# An antibody Fv against a polar surface of Q58766

The binder covers a patch of Q58766 (its UniProt accession) made mostly of loops, with parts of helices and a strand alongside. The surface is largely polar, rich in lysine, asparagine and aspartate.

Target sequence: MIIMYAIGIGDNKEEVLKAYEKLKEEGIEVELIDNPKLLVDKLLDGEIDGAVRGSLSSSKVILYLRERIGKFYRASILKNPFTNGIFLLSPVGIDDISEDKNERIKDKIRIIEFASNFLKNYNIKAKVAVLSGGRLGDLGRNKVVDETIYEAEEIVEHFKGNVDIIHNGILIEEYLKDGYNIIIAVDGITGNLIFRCLGLICKIPGYGAVILSDKNVNFIDTSRNANWERYYNAIKFLIGGDFG

Starting Fv: VH: QVQLVQSGSELKKPGASVKVSCKASGYTFTSYGMNWVRQAPGQGLEWMGWINTRTGDPTYAQGFTGRFVFSLDTSVSTAYLQISSLKAEDTAVYYCARHYSWSYFDYWGQGTLVTVSS VL: DIQLTQSPSFLSASVGDRVTITCRASQGISRYLAWYQQKPGKAPKLLIYAASTLQSGVPSRFSGSGSGTEFTLTISSLQPEDFATYYCQQLYSWPTFGGGTKVEIK

Here is the predicted structure of the unmutated complex.
């Protein structure tokens, strides 16, 4: 069986085609698929070995993927700007975790477990930092901030001793300087905004967003409006998992 | 009071197997990871790997992927190290050590001497 | 794989002496360094974690300092019970130990 990959092509055709041509120059065969359901079906039915959403609509592709495999989360893979390593930022899908407090905590626990296993497959020790909206010294100032702090502390207590995990508040830059490589955002909106600032504005190198699930799905989510390099890098990661 | 009690010393021939136990008490066993550390006679400490006590998922240091197997029996709060196809170079004291937050080893077993000789 | 180099590997000292042991990491490890004391025939005992935080029950004559690649363990006034081998351990990545420093009575 020939190993086959696919990129979704919708809007932003010029950047997808540029990535396609570059991959073709390197001898990498990639199918361009303009149908959201077909992209997902070919991946899950084993007709292709890996897929990148490309410039297809997020709502169409991600909704159908959820229909086929159930609940999953997304984690962006980014280069750590302070170290020679990578980190995972999750959740990054705006609808990846529940609005309900108790279900949100369960979602974050599952994300930490799946992300830790992901890093273990690359022989990387997981070092988990759970973000909140403030520091412990900020308790009592704002009910929403207090809730995020209590949730982060509960998650740390769940894992204590079996995972290298910390909560020291909102200080993502301190976590990255200290080599934490799993960064748990407060929610999907916060995670998405952090990704857009770091990856799209500051242009920290990245490899797209992987699927975190109890199912093995070789799929990379990418921005509909990405440059060709993001689509190219996503395919290269699916092939070899090389972080450079 | 946290305590890790290891099984007694072993004298084995090359090619045999050994299973070292580490029984934990004074805390919730499944809340803290268990590490194994080797110390050959007159030598320093060498991390062998660890086992997640909640899931049973082991991780082995490079050089310990093969003849070394970590396992658990959570019903008796015990971690095990099994070494198969024993070689003379496996002669060492083997320690279990509890994994705490920030990954330091706060409590250690007393050590189990395994001697491998003809 | 992060290598830790301890120095000296051996030192001879008298009761009351100030003793300094160094640990150098092959790459930056922030503050993720622990110090252990081991007496002959005994398991190691945690003294210091996070480079400078004393473990509960450890005498205040022990102190740690450093960050990045250079770390020290200091015993301000050596006592008879402090004659032992001391190990550093990094916890930034998969754990590794330094080679040890044996402190003997002069």
């Amino acid at each position: 069986m020939i190993i086959m990959y696919a990129i979704g092509i919708g809007d932003n055709k010029e950047e997808v085609l540029k990535a396609y041509e570059k991959l073709k120059e390197e001898g990498i065969e990639v199918e361009l698929i303009d149908n959201p359901k077909l992209l997902v079906d070919k991946l899950l039915d084993g007709e292709i070995d890996g897929a990148v959403r490309g410039s297809l609509s997020s709502s169409k592709v991600i909704l159908y993927l959820r229909e086929r495999i159930g609940k999953f989360y997304r984690a962006s893979i980014l280069k750590n700007p302070f170290t020679n390593g990578i980190f995972l930022l999750s959740p990054v899908g705006i609808d990846d975790i529940s609005e309900d407090k108790n279900e949100r905590i369960k979602d974050k626990i599952r994300i930490i477990e799946f992300a830790s296993n992901f890093l273990k497959n690359y022989n990387i020790k997981a070092k988990v930092a759970v973000l909140s909206g403030g520091r412990l010294g900020d308790l009592g100032r704002n009910k929403v901030v207090d809730e995020t702090i209590y949730e982060a502390e509960e998650i740390v207590e769940h894992f204590k001793g079996n995972v290298d995990i910390i909560h020291n508040g909102i200080l993502i830059e301190e976590y990255l300087k200290d080599g934490y490589n799993i960064i748990i955002a407060v929610d999907g909106i916060t995670g998405n905004l952090i990704f857009r600032c770091l990856g799209l504005i500051c242009k920290i190198p990245g490899y797209g967003a992987v699927i975190l699930s109890d199912k093995n799905v070789n799929f990379i989510d990418t921005s509909r409006n990405a440059n060709w390099e993001r689509y190219y890098n996503a395919i290269k990661f699916l092939i070899g998992g090389d972080f450079g | 009071q946290v305590q890790l009690v290891q099984s007694g010393s072993e004298l084995k021939k090359p090619g045999a197997s050994v299973k070292v136990s580490c029984k934990a008490s004074g805390y919730t066993f499944t809340s803290y990871g268990m590490n194994w550390v080797r110390q050959a006679p007159g030598q320093g400490l060498e991390w062998m790997g660890w086992i997640n006590t909640r899931t049973g998922d082991p991780t082995y240091a490079q050089g310990f992927t093969g003849r070394f197997v970590f396992s658990l029996d959570t019903s008796v709060s015990t971690a095990y190290l099994q070494i198969s196809s024993l070689k003379a170079e496996d002669t060492a004291v083997y320690y279990c050590a509890r994994h705490y937050s920030w990954s330091y080893f706060d409590y250690w077993g007393q050590g189990t001497l395994v001697t491998v000789s003809s | 794989d992060i290598q830790l180099t301890q120095s000296p590997s051996f030192l001879s000292a008298s009761v009351g002496d100030r003793v300094t042991i160094t640990c150098r990491a092959s790459q930056g490890i922030s503050r993720y360094l622990a110090w252990y004391q081991q007496k002959p025939g005994k398991a190691p005992k945690l003294l210091i974690y996070a480079a400078s935080t004393l473990q509960s029950g450890v005498p205040s004559r022990f102190s740690g300092s450093g960050s990045g690649t250079e770390f020290t363990l200091t015993i301000s006034s050596l006592q008879p019970e402090d004659f032992a081998t001391y190990y550093c351990q990094q916890l930034y990545s998969w754990p590794t130990f330094g080679g040890g420093t044996k402190v003997e009575i002069k």

Residues are numbered sequentially along each chain, not by an antibody convention. All structures here are models, and the effects on binding are estimates that no experiment has tested. Each candidate is built on the best design so far, called the current lead.

## Heavy Y32Q

Heavy Tyr32, in CDR-H1, becomes glutamine. Its contacts are unknown because the starting Fv cannot be placed reliably on the target. Introduced into that design, Y32Q probably impairs predicted binding. The pose stays uncertain and offers no explanation, and the swap is dropped.

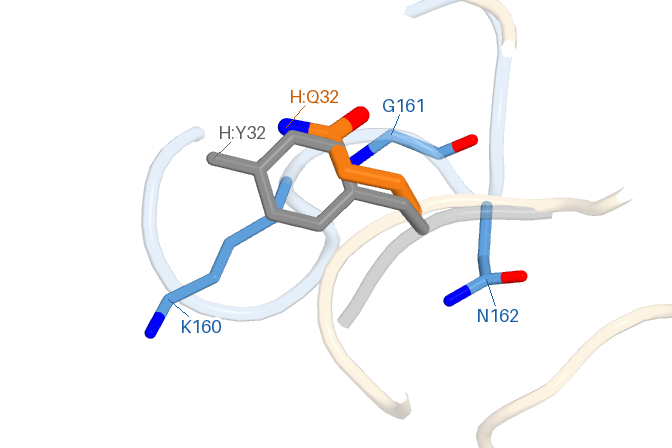
Heavy Y32Q is shown near target Lys160, Gly161 and Asn162, with the old side chain gray, the new one orange and target residues blue. The close-ups each come from a single predicted structure, whose polar contacts are dashed; the text goes by what most predictions agree on, which may be fewer bonds.

## Light A50R

Light Ala50 in CDR-L2, also without assignable contacts, becomes a long, positively charged arginine. For this variant, predicted affinity improves greatly, and it becomes the current lead. The Fv now takes a defined pose, yet Arg50 makes no lasting contact with the target, so its own contacts do not explain the gain.

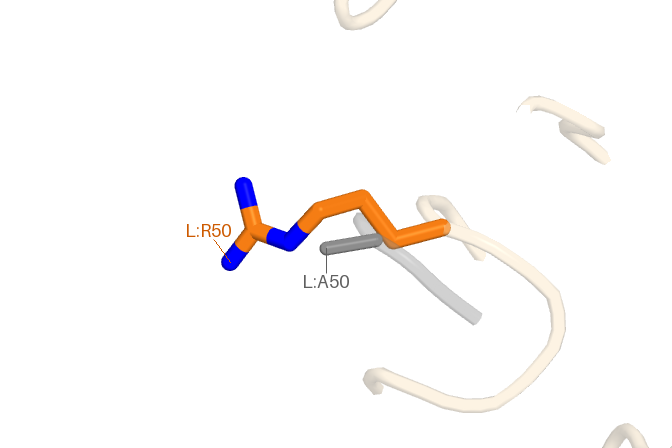
Light A50R is shown with no target residue close enough to draw.

## Heavy S101T / light R50A

Heavy Ser101, in CDR-H3, pairs its backbone with target Gly161 and also hydrogen-bonds to the backbone of Gly161 and Val163. It becomes threonine, while the noncontacting light Arg50 returns to alanine. The mutant is expected to bind far less avidly than the current lead.

Thr101 has no stable partner. Heavy His99 and Trp102 lose their hydrogen bonds to the target Asn162 backbone, and light Trp94 loses its bond to target Asn123. A branched side chain may fit poorly against the target loop, but the reversion could share the blame.

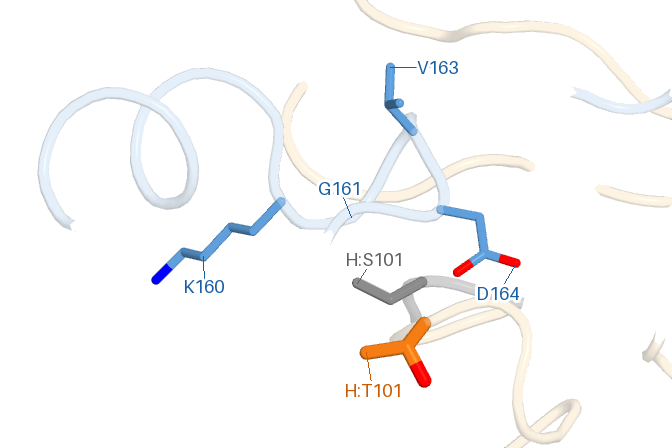
Heavy S101T is shown beside target Lys160, Gly161, Val163 and Asp164.

## Heavy S101D / light R50A

Consider aspartate in place of the same backbone-binding serine, again with light Arg50 reverted: the pair tends to worsen modelled binding. Asp101 only grazes target Asp164, and heavy Tyr100 no longer rests on target Gly161. A carboxylate cannot donate hydrogen bonds and may be repelled by Asp164, though its effect is not separated from the reversion.

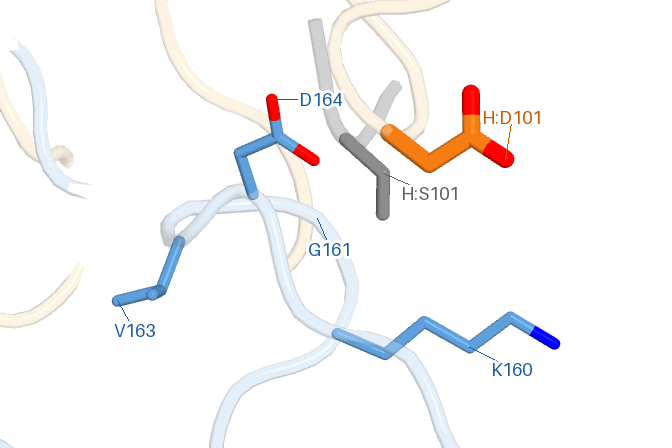
Heavy S101D is shown beside target Lys160, Gly161, Val163 and Asp164.

## Heavy S101N / light S30N

Asparagine replaces both heavy Ser101, bonded to target Gly161 and Val163, and light Ser30 in CDR-L1, which brushes target Asp178. The swaps leave the Fv a slightly stronger predicted binder, and both are carried forward.

Asn101 keeps the bonds to Gly161 but not Val163, while Asn30 lightly touches target Lys177 and Asp178. Like serine, asparagine donates hydrogen bonds and is unbranched at its beta carbon, which may suit position 101. Neither swap can be credited alone.

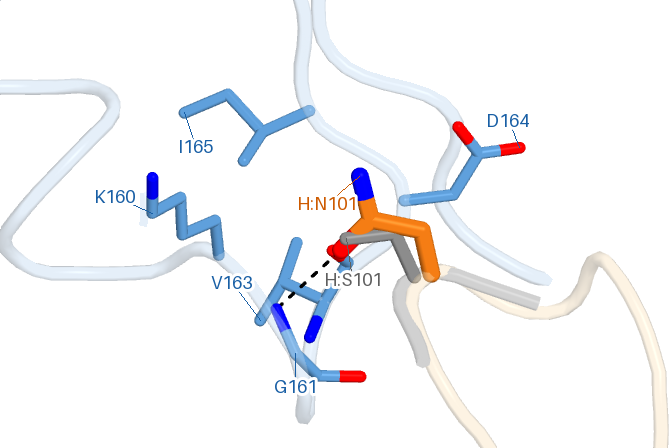
Heavy S101N is shown with target Lys160, Gly161, Val163, Asp164 and Ile165.

## Heavy S103A / light N30S/R50A

Heavy Ser103 in CDR-H3 and light Arg50, neither in steady contact, become alanines. Light Asn30, at the edge of target Lys177 and Asp178, returns to serine. Swapped into the current lead, these changes slightly impair computed binding. Ser30 hydrogen-bonds to Asp178 and neither alanine engages the target, so the contacts give no clear reason for the decline.

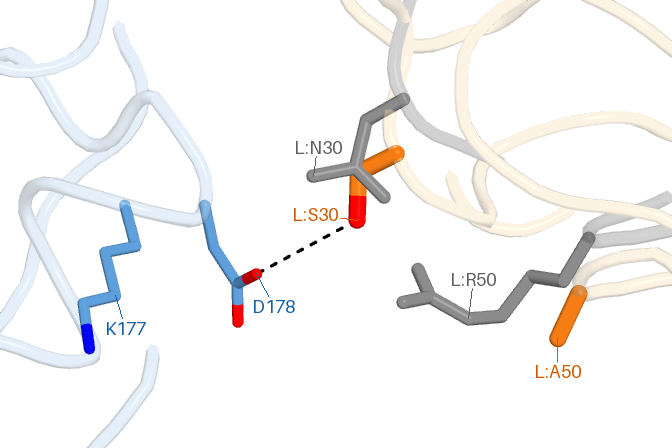
Light N30S/R50A is shown with target Lys177 and Asp178.

## Heavy D57S

Heavy Asp57, in CDR-H2, forms a salt bridge with target Lys120 and is changed to serine. For this variant, predicted affinity falls sharply. The Fv no longer has a dependable pose. Because the swap is made alone, it suggests that a negative charge facing Lys120 anchors the complex.

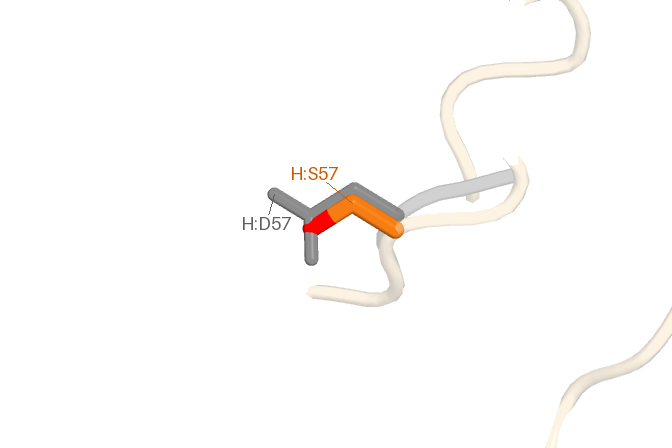
Heavy D57S is shown with the old binder laid onto the new pose and no target residue close enough to draw.

## Heavy W50S/T59E

In CDR-H2, heavy Trp50 lies against target Asn162, while heavy Thr59 both touches and hydrogen-bonds to target Lys120. With serine and glutamate in their respective places, the mutant is expected to bind about as well as the current lead, which is retained.

Ser50 loses the contact, and Glu59 forms a salt bridge with Lys120 as heavy Asp57 gives up its own. The backbone bonds from heavy Pro58 to Lys120 and from light Leu91 to target Lys125 disappear. Meanwhile heavy Asn101, heavy Trp102 and light Asn30 gain contacts with target Ile165, Val163 and Lys177, respectively. Gains and losses may cancel, with one acid standing in for another.

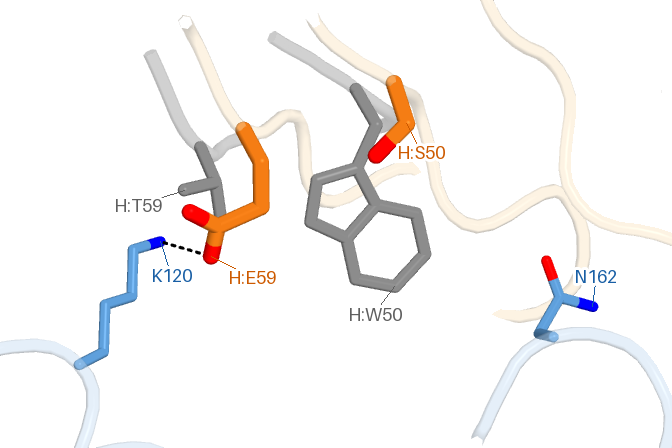
Heavy W50S/T59E is shown with target Lys120 and Asn162.

## Heavy S103D / light R50A

Consider aspartate for heavy Ser103 and alanine for light Arg50, where neither old residue has a steady target partner. The combination improves predicted binding and becomes the current lead.

Neither new residue makes a lasting contact, and light Ser93 loses a backbone bond to target Lys125, so direct contacts do not account for the gain. Both swaps make the Fv more negative, which might suit this lysine-rich patch.

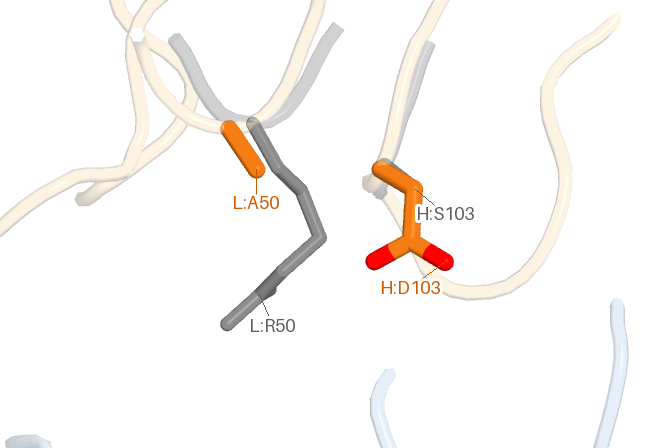
Heavy S103D and light R50A are shown with no target residue near enough to draw.

## Heavy S31D / light N30S/L91Y

Heavy Ser31 in CDR-H1 skims target Lys160, Gly161 and Asn162. Light Asn30 now bonds to the target Lys177 backbone, and the backbone of light Leu91 in CDR-L3 bonds to target Lys125. Changing them to aspartate, serine and tyrosine leaves the Fv a much weaker predicted binder.

Asp31 and Tyr91 keep their predecessors' contacts, while Ser30 merely brushes target Asp178. Heavy Asp103 gains a salt bridge to Lys125, and heavy Asn101 a backbone bond to target Asp164. However, heavy Trp102 loses its hold on Lys125 and Asn162, and light Tyr32 leaves target Lys127. The bulkier Tyr91 may disturb these aromatic contacts.

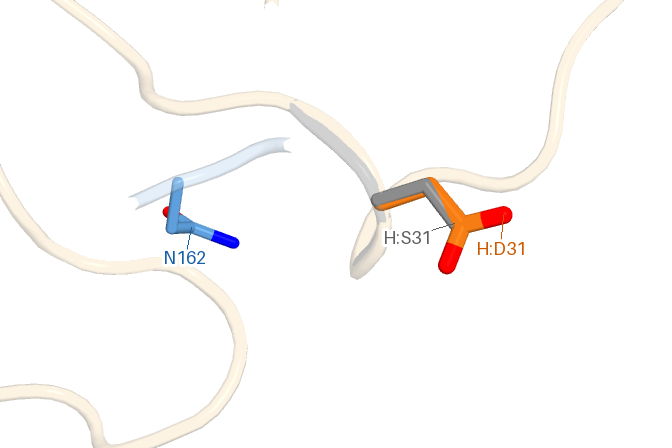
Heavy S31D is shown beside target Asn162.

## Heavy S31D / light N30S/A50K

The swaps at glancing heavy Ser31 and backbone-binding light Asn30 recur, now with lysine for the noncontacting light Ala50. Placed in the current lead, they scarcely alter computed binding and are not kept.

Asp31 still skims the target, and Lys50 finds no stable partner. Ser30 bonds to target Asp178 as light Tyr32 loses its bond to that residue's backbone, and light Trp94 gains one to the target Asn123 backbone. These exchanges plausibly balance.

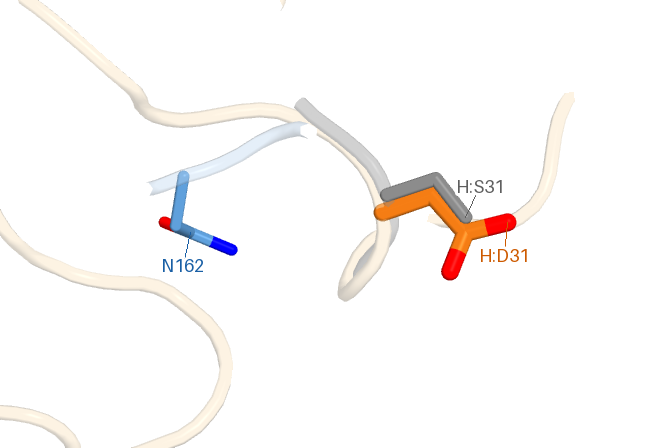
Heavy S31D is shown with target Asn162.

## Heavy T30H/R54K

Heavy Thr30 in CDR-H1 bonds through its backbone to target Asn162, and heavy Arg54 in CDR-H2 leans on target His158. With histidine and lysine in their places, predicted affinity holds steady, and the current lead stays.

His30 preserves the backbone bond, which needs no particular side chain. Lys54 bonds to the His158 backbone, and light Tyr32 gains packing against target Asp178, perhaps offsetting the lost arginine contact.

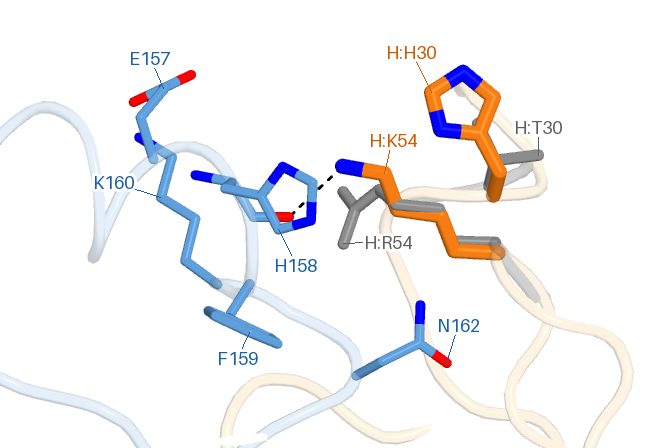
Heavy T30H/R54K is shown with target Glu157, His158, Phe159, Lys160 and Asn162.

## Heavy S31D / light N30S

Heavy Ser31, beside target Lys160 to Asn162, and light Asn30, bonded to target Lys177, are now swapped without a third change. The mutant is expected to bind slightly less avidly than the current lead.

Both new residues make only glancing contact. Light Tyr32 again loses its bond to the target Asp178 backbone, perhaps contributing to the decline, while light Trp94 gains one to target Asn123. The much larger loss when light L91Y accompanies this pair points to the tyrosine as the main liability in that candidate.

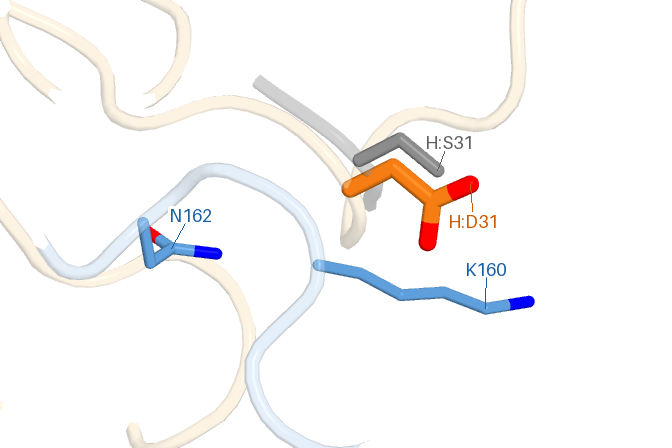
Heavy S31D is shown near target Lys160 and Asn162.

## Light N30S/S93T

Consider serine for light Asn30, the partner of target Lys177, with threonine for light Ser93, which grazes target Lys125 from CDR-L3. The pair tends to leave modelled binding alone and is not adopted.

Thr93 remains peripheral. Ser30 bonds to target Asp178, and light Tyr32 trades its bond to the Asp178 backbone for packing and a side-chain bond. This edge seems to accept alternative polar arrangements.

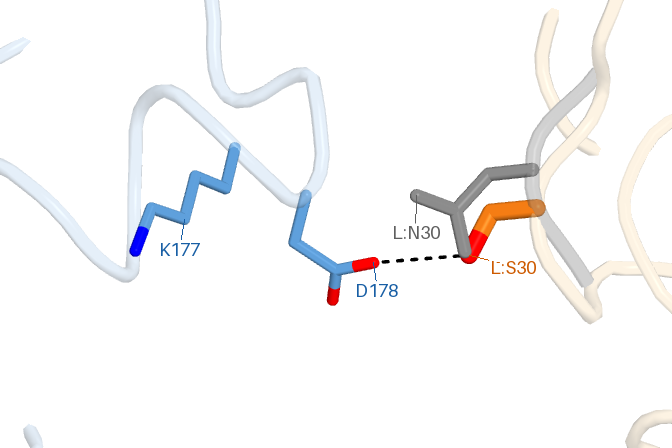
Light N30S is shown with target Lys177 and Asp178.

## What this surface asks of a binder

The best design carries heavy S101N/S103D and light S30N, with light position 50 back at alanine. It has a confidently modelled interface and is predicted to bind far better than the start.

Final Fv: VH: QVQLVQSGSELKKPGASVKVSCKASGYTFTSYGMNWVRQAPGQGLEWMGWINTRTGDPTYAQGFTGRFVFSLDTSVSTAYLQISSLKAEDTAVYYCARHYNWDYFDYWGQGTLVTVSS VL: DIQLTQSPSFLSASVGDRVTITCRASQGINRYLAWYQQKPGKAPKLLIYAASTLQSGVPSRFSGSGSGTEFTLTISSLQPEDFATYYCQQLYSWPTFGGGTKVEIK

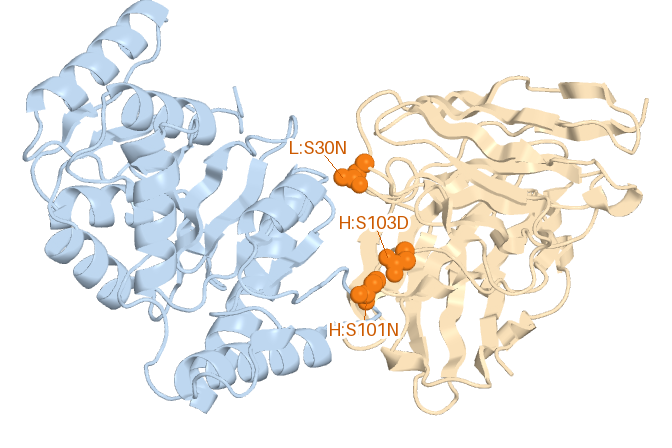
The final complex is shown with the target pale blue, the binder pale orange and side chains that differ from the start as orange spheres.

The predictions favor an acid facing target Lys120, supplied by heavy Asp57, although glutamate at heavy 59 may substitute. They also favor hydrogen bonds to the target loop around Gly161 and Asn162, made by heavy Thr30, Thr53, His99, Asn101 and Trp102. Heavy 101 appears best served by a compact donor such as asparagine or serine.

Aromatic side chains supply much of the packing: heavy Tyr100 on target Gly161, heavy Trp102 and light Trp94 around target Lys125, and light Tyr32 on target Lys127. Heavy Asp103 is favored together with light Ala50, while heavy 30 and 54 and light 30 and 93 tolerate the polar alternatives tried.

The predictions disfavor removing the acid at Lys120 without a replacement and placing tyrosine at light 91. Threonine and aspartate at heavy 101 also look unfavorable, though each is seen only alongside light R50A.